Researcher: The target is a PBS lyase HEAT domain protein repeat-containing protein from Cyanobacteriota. Its sequence is: MQAVEKASSSEELVKAVWALSRSQSEAAIPMLIKVLGFNNPGAAIAAVEGLVQLGDVAVPTLIRDLDGYDYGARAWAIRALSRIANPEALEILLDAATSDFSLSVRRGAAKGLGELRWDVLPSDARETAQRKVLETLKTVATDEEWIVRYAAIVGLESLAKQVFTAEIQDYLKQRQEAELDLTARSRTELALQKLK
The starting nanobody, numbered sequentially like the target, is: QVQLVESGGGLVQAGGSLRLSCAASGRTFSRLNMAWFRQAPGKEREFVAAVGRLGLPYYADSVKGRFTISRDNAKNTVFLQMNSLKPEDTAVYYCAASRFLLELFYRGSDPYWGQGTQVTVSS

Folding the sequences together gives this model.
Amino acid sequence: MQAVEKASSSEELVKAVWALSRSQSEAAIPMLIKVLGFNNPGAAIAAVEGLVQLGDVAVPTLIRDLDGYDYGARAWAIRALSRIANPEALEILLDAATSDFSLSVRRGAAKGLGELRWDVLPSDARETAQRKVLETLKTVATDEEWIVRYAAIVGLESLAKQVFTAEIQDYLKQRQEAELDLTARSRTELALQKLK
Amino acid sequence: QVQLVESGGGLVQAGGSLRLSCAASGRTFSRLNMAWFRQAPGKEREFVAAVGRLGLPYYADSVKGRFTISRDNAKNTVFLQMNSLKPEDTAVYYCAASRFLLELFYRGSDPYWGQGTQVTVSS
Repeated sequence: MQAVEKASSSEELVKAVWALSRSQSEAAIPMLIKVLGFNNPGAAIAAVEGLVQLGDVAVPTLIRDLDGYDYGARAWAIRALSRIANPEALEILLDAATSDFSLSVRRGAAKGLGELRWDVLPSDARETAQRKVLETLKTVATDEEWIVRYAAIVGLESLAKQVFTAEIQDYLKQRQEAELDLTARSRTELALQKLK
Repeated sequence: QVQLVESGGGLVQAGGSLRLSCAASGRTFSRLNMAWFRQAPGKEREFVAAVGRLGLPYYADSVKGRFTISRDNAKNTVFLQMNSLKPEDTAVYYCAASRFLLELFYRGSDPYWGQGTQVTVSS
């Protein structure tokens, strides 16, 4: 942590943040989150990797401070939450997948929604949450950006491996017919093949 | 800090309806997940319903289809519409709030609690 505070150049900062992330120390979580606001993409990437490697233990701090972040820090925090895929972040990811200005954030949130770990929720809450994820991923599958639609297909495949398999297969068949981007259409075909 | 004040409890006959309100004070209501719990005499406090920051509702199996939770962020208020009431629904109903939805489901140490409102369902 002192190396991050003492860094005097971008290169020193990035190296210090990678060292901090590799420590896998829970005590580093506040500093890793603070780095997300330094306007240094290399340092932010390193900090996100550290938060993702720490996993569920980072989630409370990421969420607690979320509305206090500047936009850039918030976007990086959402990327970390997407990769951790803890359902505590469910509504944050639902909103980010449909509404964030950054297509990179929308992509990450769509994939994260499909990877949510449902055993973290009590069993009587799972179907409600899973239905909302399905509804949201169908919306994101019609995003204006093909690469976001692609991510929604990935998310739908991941969800279908757990629940709603036949319903999602039927939707993907319809989506394949409507999809004009060849790469996103090919991904839809792959998803259908993997779900067989 | 958040202060929660419940209202709308009372006596009602089986099959009847009540609507509970919980008014929250403080500037962070939109960041909070909200829930209702209930406690009958001699029993542990139990989960009834929750609503997430963005309005996604959750229900205990015993109340699904009869109770509806909702929130109005402009009024800093959460509601519980209770229909088809049964004598078994008799309890003190408590409003709860947390930044963490899982804390409400698993009753962690940090939720804010109201003081409760009595609901009595007569046969």

Modeller: Every structure and every binding verdict here is computed by structure prediction; none has been measured.

Researcher: The first trial makes two replacements in CDR3, L101M and L102Y. What do the original leucines do?

Modeller: Both make backbone hydrogen bonds to target Glu88, and the binder's Leu102 also packs against target Glu88 and Val120. With the pair replaced, the modelled interaction gets much weaker, so the starting design stays the incumbent. The prediction no longer settles on a reliable placement, leaving no new contacts to read. Tyrosine's bulk may be hard to fit where Leu102 sits, but the trial can't separate the two replacements.

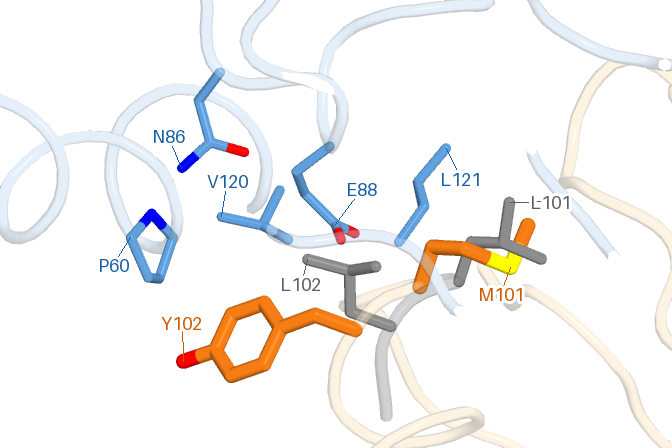
Close-up of L101M and L102Y near target Pro60, Asn86, Glu88, Val120 and Leu121, with old side chains gray, new ones orange and the target's residues blue. In every panel, a dashed line is a polar contact in that particular model; some don't hold up in repeat predictions, and the text doesn't count them.

Researcher: Next come R31K in CDR1 and L54M in CDR2. The binder's Arg31 packs on target Asp67 and forms a salt bridge with it; Leu54 packs on target Glu91 and Asp95 and has a backbone hydrogen bond to Glu91. Does the pair help?

Modeller: Predicted affinity is essentially unchanged, and the incumbent stays. Lys31 still packs on Asp67 but loses the salt bridge, while Met54 keeps all of Leu54's contacts. Elsewhere, the binder's Arg99 stops packing on target Arg64. Methionine is flexible and nonpolar like leucine, which probably explains why it fits in so easily.

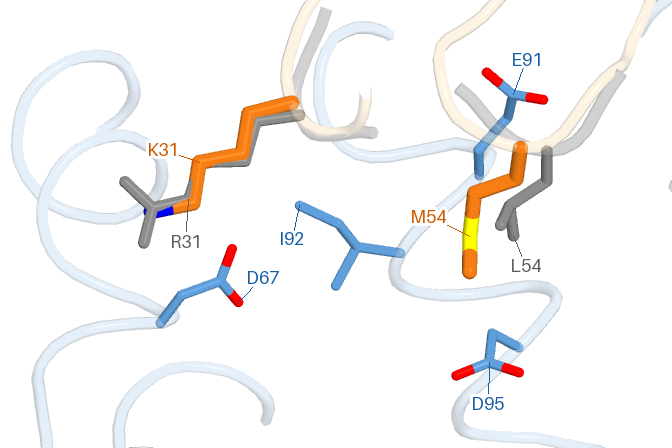
Close-up of R31K and L54M with target Asp67, Glu91, Ile92 and Asp95.

Researcher: The third trial combines L54I with F100R. In the incumbent, the binder's Phe100 packs on target Pro60, Ile63, Arg64 and Glu88. What does a charge do there?

Modeller: The modelled interface neither improves nor deteriorates noticeably, so neither replacement is kept. Arg100 packs only on Pro60 but gains a salt bridge with Glu88, an exchange of packing for charge that may roughly balance. Ile54 holds its bond to Glu91 and packs on Glu91 and Leu94. The binder's Tyr58 gains a hydrogen bond to Glu91, while Gly55 and Leu56 lose theirs and Arg99 no longer packs on Arg64.

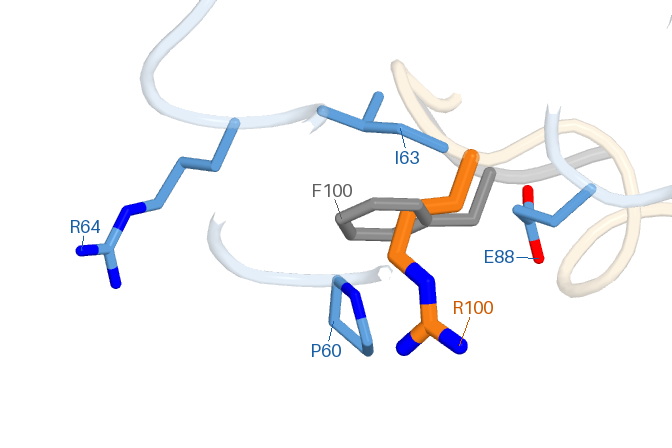
Close-up of F100R with target Pro60, Ile63, Arg64 and Glu88.

Researcher: The same two positions change again, now as L54P and F100Y. The starting contacts are still those of Leu54 and Phe100?

Modeller: Yes, the incumbent is still the starting design. This pair is predicted to impair binding severely, and it is dropped. No dependable pose remains. Proline's rigid ring restricts the backbone, a plausible problem at a position that bonds through its backbone, but F100Y came along too and its share is unknown.

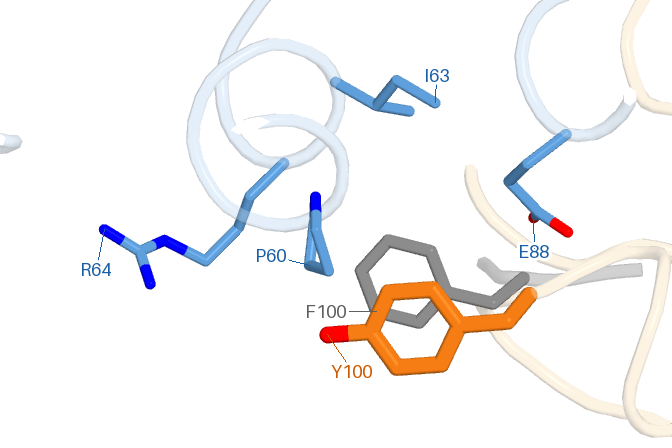
Close-up of F100Y with target Pro60, Ile63, Arg64 and Glu88.

Researcher: L102H is a single replacement, at the leucine that packs on target Glu88 and Val120. Can histidine take over?

Modeller: By the score it is far inferior to the incumbent, which stands. The binder loses its confident placement. Here nothing else changed, so the loss belongs to this replacement: a polar ring is probably a poor substitute for a greasy side chain beside Val120.

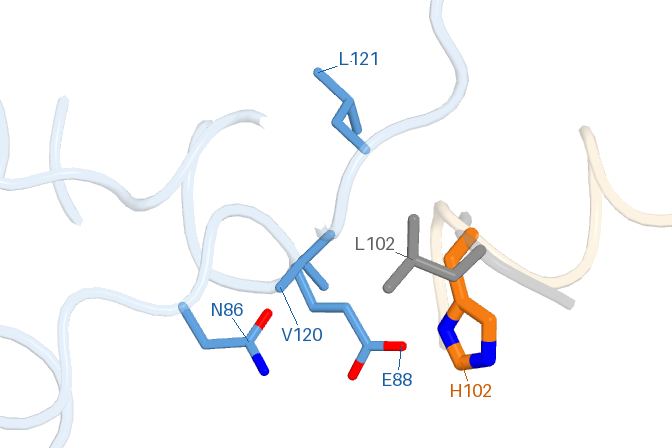
Close-up of L102H with target Asn86, Glu88, Val120 and Leu121.

Researcher: Now L102P is paired with F105W. The binder's Phe105 packs on target Leu121, Pro122 and Ala125. Does a larger aromatic there make a difference?

Modeller: Predicted affinity falls steeply, and the incumbent is kept. Again there is no trustworthy pose. Proline may disturb the backbone that bonds to Glu88, but the effect of F105W on its own stays unknown.

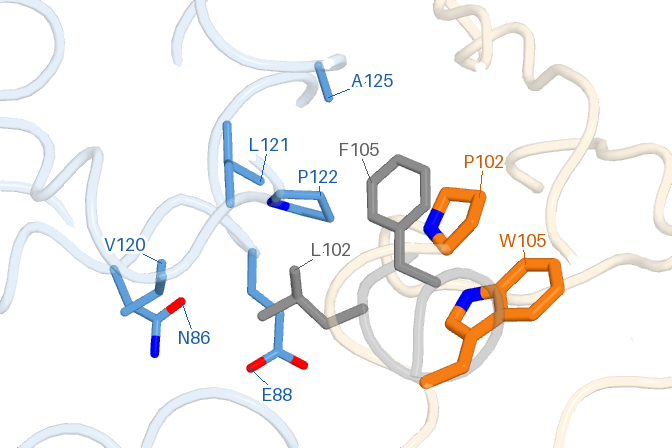
Close-up of L102P and F105W with target Asn86, Glu88, Val120, Leu121, Pro122 and Ala125.

Researcher: F100Q comes alone. It swaps the aromatic ring that packs on target Pro60, Ile63, Arg64 and Glu88 for a polar side chain. What follows?

Modeller: The modelled interaction gets stronger, and F100Q is carried into a new incumbent. Yet Gln100 packs only on Pro60, so the contact list shrinks and doesn't explain the gain. The cautious inference is that a large ring isn't essential at this position.

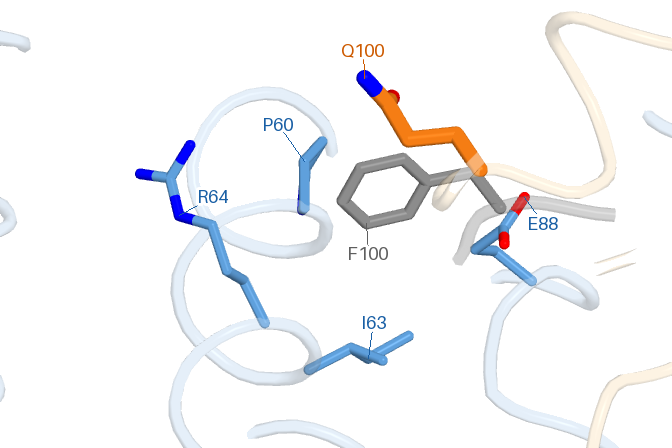
Close-up of F100Q with target Pro60, Ile63, Arg64 and Glu88.

Researcher: On that design, Y58F and R99E are made together. The binder's Tyr58 packs on target Ala125, and Arg99 sits loosely near target Arg64 and Glu88. How do they fare?

Modeller: The modelled interface improves, and both replacements are carried forward. Phe58 packs on Ala125 and also Thr128; Glu99 stays as loosely placed as Arg99 was. The binder's Asp61 is no longer close to the like-charged Asp124 of the target, though Lys64 loses its hydrogen bond to Asp124's backbone and Tyr106 its packing on Val120. Losing tyrosine's hydroxyl may suit the nonpolar contact with Ala125, but the pair shares the credit.

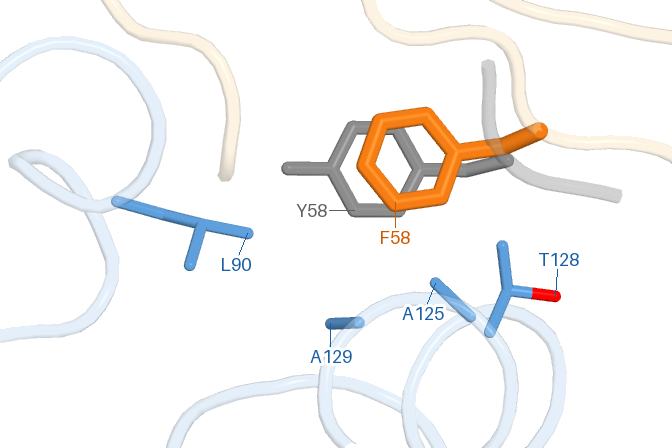
Close-up of Y58F with target Leu90, Ala125, Thr128 and Ala129.

Researcher: L54I returns, this time by itself. In the incumbent, Leu54 packs on target Glu91 and keeps its backbone hydrogen bond there. Is isoleucine equivalent?

Modeller: Not in this background: the replacement is predicted to impair binding, and Leu54 stays. Ile54 shows the same packing and the same bond, so the contacts don't account for the loss. Isoleucine's branching close to the backbone may fit less well, a subtle difference at most.

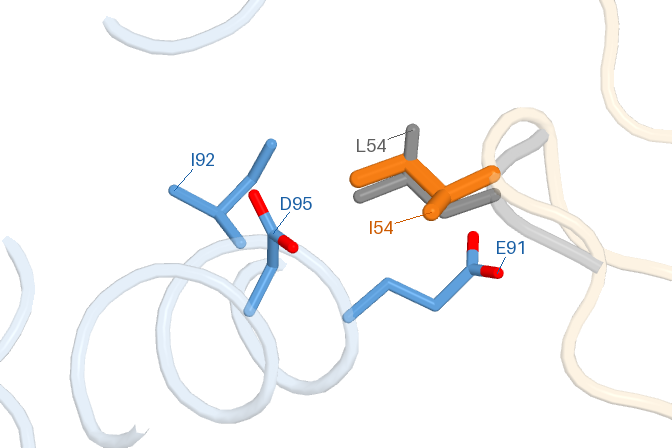
Close-up of L54I with target Glu91, Ile92 and Asp95.

Researcher: The next trial joins G52K in CDR2 with Q100L. The binder's Gly52 comes only marginally near target Glu91, and Gln100 packs on Pro60. Would a lysine near a glutamate pay off?

Modeller: The score puts the pair far below the incumbent, so neither is adopted. The model can't place this variant with confidence. Opposite charges alone would favour lysine near Glu91, so its added bulk is one suspect; Q100L is another, and nothing here separates them.

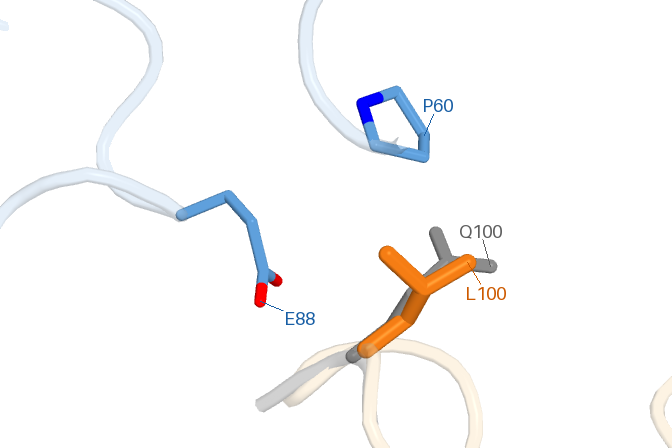
Close-up of Q100L, laid onto the earlier design's pose, with target Pro60 and Glu88.

Researcher: R107Q removes a positive charge from CDR3. Does Arg107 touch the target at all?

Modeller: It has no lasting contact, and neither does Gln107. Predicted affinity holds level, so the incumbent keeps its arginine. A position away from the target would be expected to matter little.

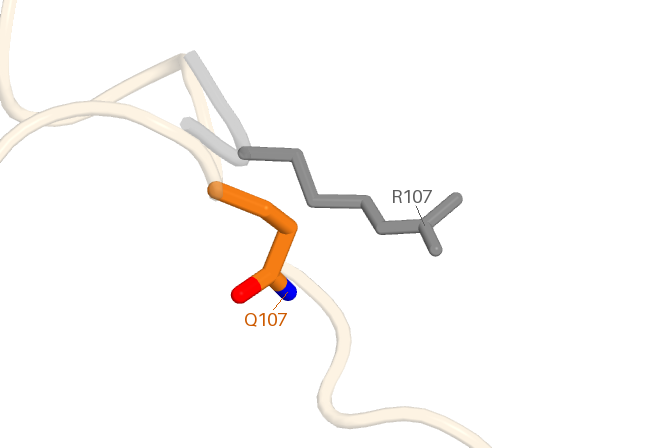
Close-up of R107Q, with no target residue near enough to be drawn.

Researcher: P57A and P111V replace two prolines. The binder's Pro57 only skirts target Thr128, and Pro111 has no stable contact. Is there anything to gain so far from the main contacts?

Modeller: There is: the pair is superior by the score and becomes part of the incumbent. Ala57 remains just as marginal to Thr128, and Val111 still makes no stable contact. The contacts therefore don't explain the improvement, nor show which replacement brings it.

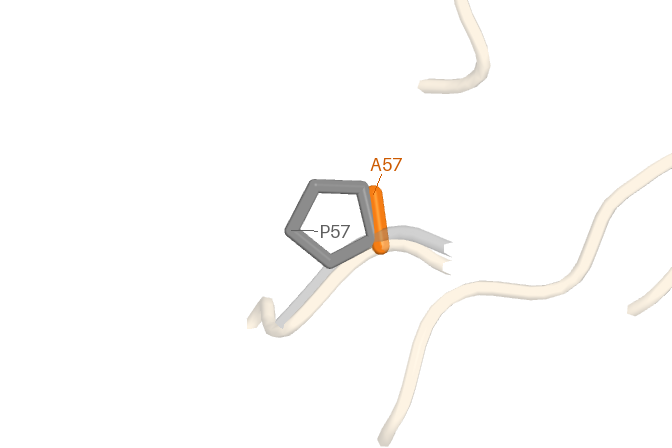
Close-up of P57A, with no target residue near enough to be drawn.

Researcher: Q100F reverses an earlier replacement in this newer background. Gln100 packs only on target Pro60. Does the ring recover anything?

Modeller: It recovers contacts, but the modelled interaction is neither stronger nor weaker, and Gln100 stays. Phe100 packs on Pro60, Ile63, Arg64 and Glu88 again, while the binder's Leu102 loses its packing on Leu121. That loss may offset the added contact. Glutamine's earlier advantage evidently depends on the background.

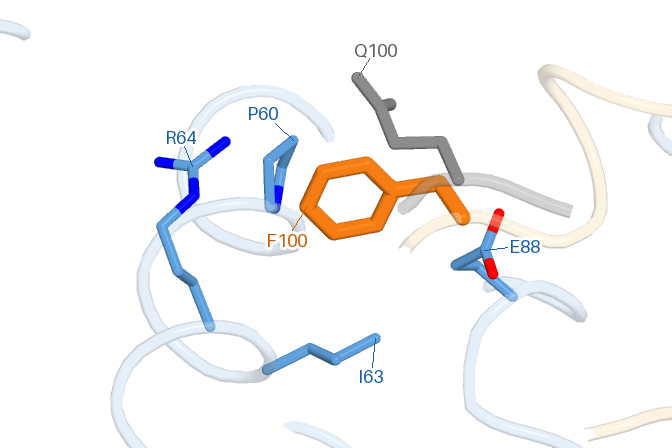
Close-up of Q100F with target Pro60, Ile63, Arg64 and Glu88.

Researcher: G55S and L101Q go in together. The binder's Gly55 has a backbone hydrogen bond to target Glu91, and Leu101 has one to Glu88. Do they survive?

Modeller: The modelled interface deteriorates badly, and the incumbent is unchanged. With no firm pose, the fate of either bond can't be read. Polar glutamine may not suit leucine's surroundings, but this trial alone can't assign the blame.

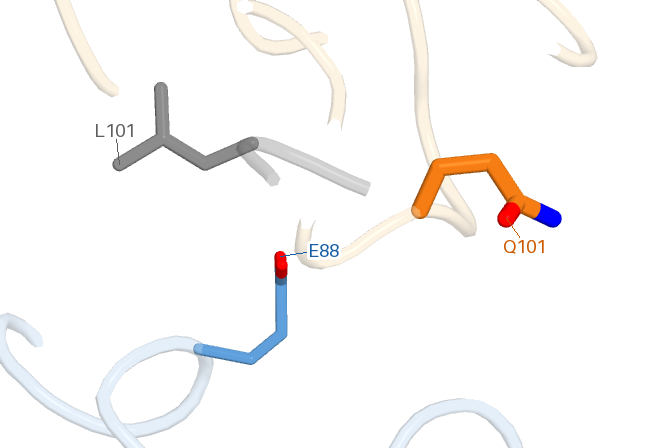
Close-up of L101Q, laid onto the earlier design's pose, with target Glu88.

Researcher: F105G and Y106W alter neighbouring CDR3 aromatics. Phe105 packs on target Leu121, Pro122 and Ala125; Tyr106 packs on Pro122, and its side chain hydrogen-bonds to the backbone of Val120. What happens?

Modeller: The pair is predicted to impair binding drastically, so both originals remain. The binder's placement becomes unreliable. Glycine removes the entire nonpolar ring at 105, a likely contributor, though Y106W changes the neighbouring contact at the same time.

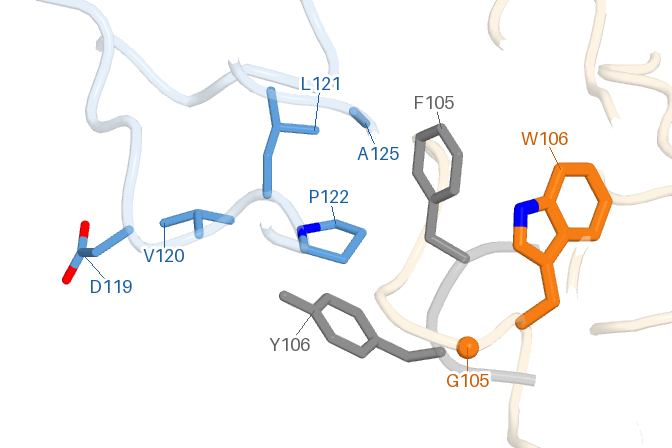
Close-up of F105G and Y106W, laid onto the earlier design's pose, with target Asp119, Val120, Leu121, Pro122 and Ala125.

Researcher: L54Y tests an aromatic where Leu54 packs on target Glu91 and bonds to it through the backbone. Does the extra size bring an advantage?

Modeller: None that the score can see; it ties with the incumbent, which keeps Leu54. Tyr54 retains the bond and packs on Glu91, Ile92 and Asp95. The binder's Arg31 adds a salt bridge with Asp65, while Leu102 loses its packing on Leu121. Gains and losses may cancel.

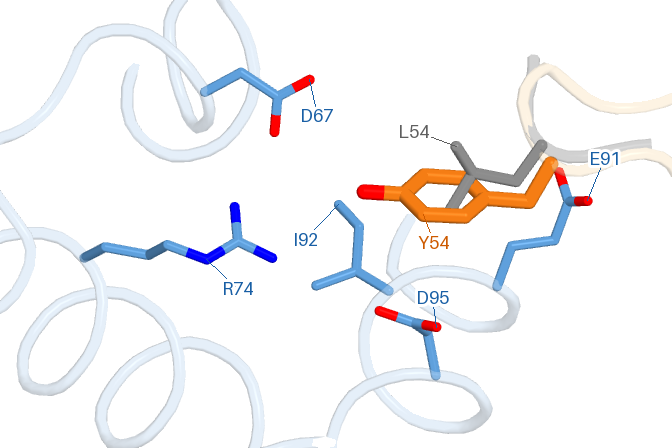
Close-up of L54Y with target Asp67, Arg74, Glu91, Ile92 and Asp95.

Researcher: G55S now appears without a partner. Does the bond from position 55 to target Glu91 persist?

Modeller: The predicted affinity barely moves, so Gly55 is retained. Ser55 keeps the backbone hydrogen bond, and its small side chain is apparently tolerated. That shifts suspicion for the earlier failed pair towards L101Q, or towards the combination.

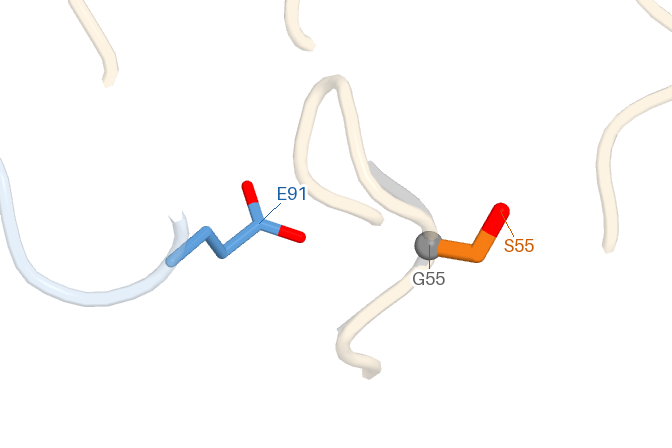
Close-up of G55S with target Glu91.

Researcher: R31H and L54W are paired. Arg31 holds a salt bridge with target Asp67, and Leu54 packs on Glu91 with its backbone bond. Can tryptophan make up for losing arginine?

Modeller: Perhaps, since the modelled interface comes out level; the incumbent remains. His31 only hovers near Arg64 and Asp65. Trp54 packs on Ile63, Glu91 and Ile92, hydrogen-bonds to Asp67 and keeps its backbone bond to Glu91. The binder's Arg53 gains a hydrogen bond to Arg64's backbone, and Leu102 stops packing on Val120. Tryptophan's large surface may offset the lost salt bridge, but the two effects aren't isolated.

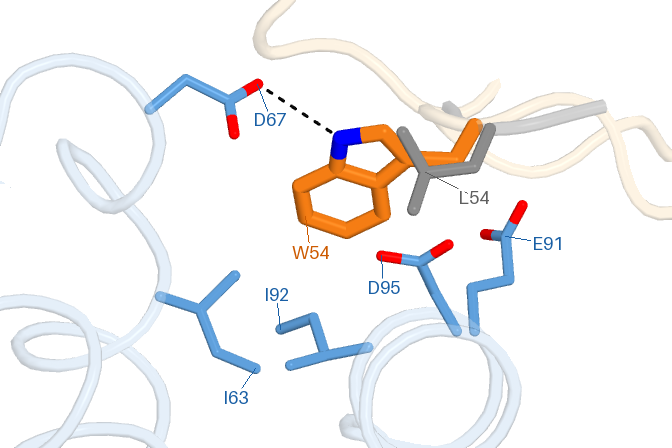
Close-up of L54W with target Ile63, Asp67, Glu91, Ile92 and Asp95.

Researcher: Which design finishes as the overall best?

Modeller: The one carrying F100Q, Y58F, R99E, P57A and P111V. It is predicted to be far better than the start, with a confidently modelled interface. Its sequence is: QVQLVESGGGLVQAGGSLRLSCAASGRTFSRLNMAWFRQAPGKEREFVAAVGRLGLAFYADSVKGRFTISRDNAKNTVFLQMNSLKPEDTAVYYCAASEQLLELFYRGSDVYWGQGTQVTVSS

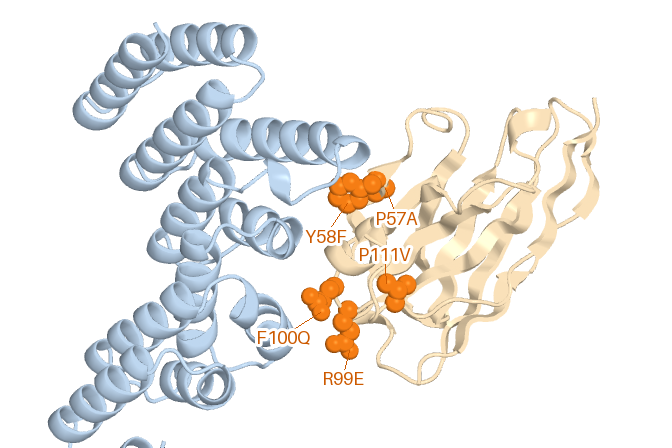
The whole final complex, with the target pale blue, the binder pale orange and the side chains that differ from the start shown as orange spheres.

Researcher: What does this target want from a binder?

Modeller: The predictions favor a nonpolar CDR3 contact on target Val120, Leu121, Pro122 and Ala125. Leu102 is the clearest requirement: histidine alone ruins the prediction, and tyrosine and proline fail in pairs. Keep Leu101 too, since L101Q fails beside a G55S that is harmless alone. Phe105 and Tyr106 are best left aromatic as they are, though their replacements were only tried in pairs.

Researcher: And in CDR2?

Modeller: Backbone hydrogen bonds from positions 53 to 56 gather on target Glu91. At 54, leucine is a sound choice: methionine, tyrosine and tryptophan bring no gain, isoleucine alone is worse in one background, and proline fails in a pair. Position 55 accepts glycine or serine. Phenylalanine at 58 suits Ala125 and Thr128, with its credit shared with R99E. Arg53, which reaches Asp67 and Glu91, and Leu56, which packs on Leu90, Glu91 and Lys132, are modelled contacts that no trial tested.

Researcher: Where is there freedom?

Modeller: Position 100 takes glutamine or phenylalanine in the final background, so more contact there is no guarantee of a better score. The salt bridge from Arg31 to Asp67 looks useful but not decisive, as both replacements that lost it tied, each with a partner. Avoid polar or backbone-restricting residues at 102, and be wary of lysine at 52, which failed alongside Q100L. Finally, P57A with P111V shows that positions with little or no contact can still shift the prediction, for reasons the contacts don't reveal.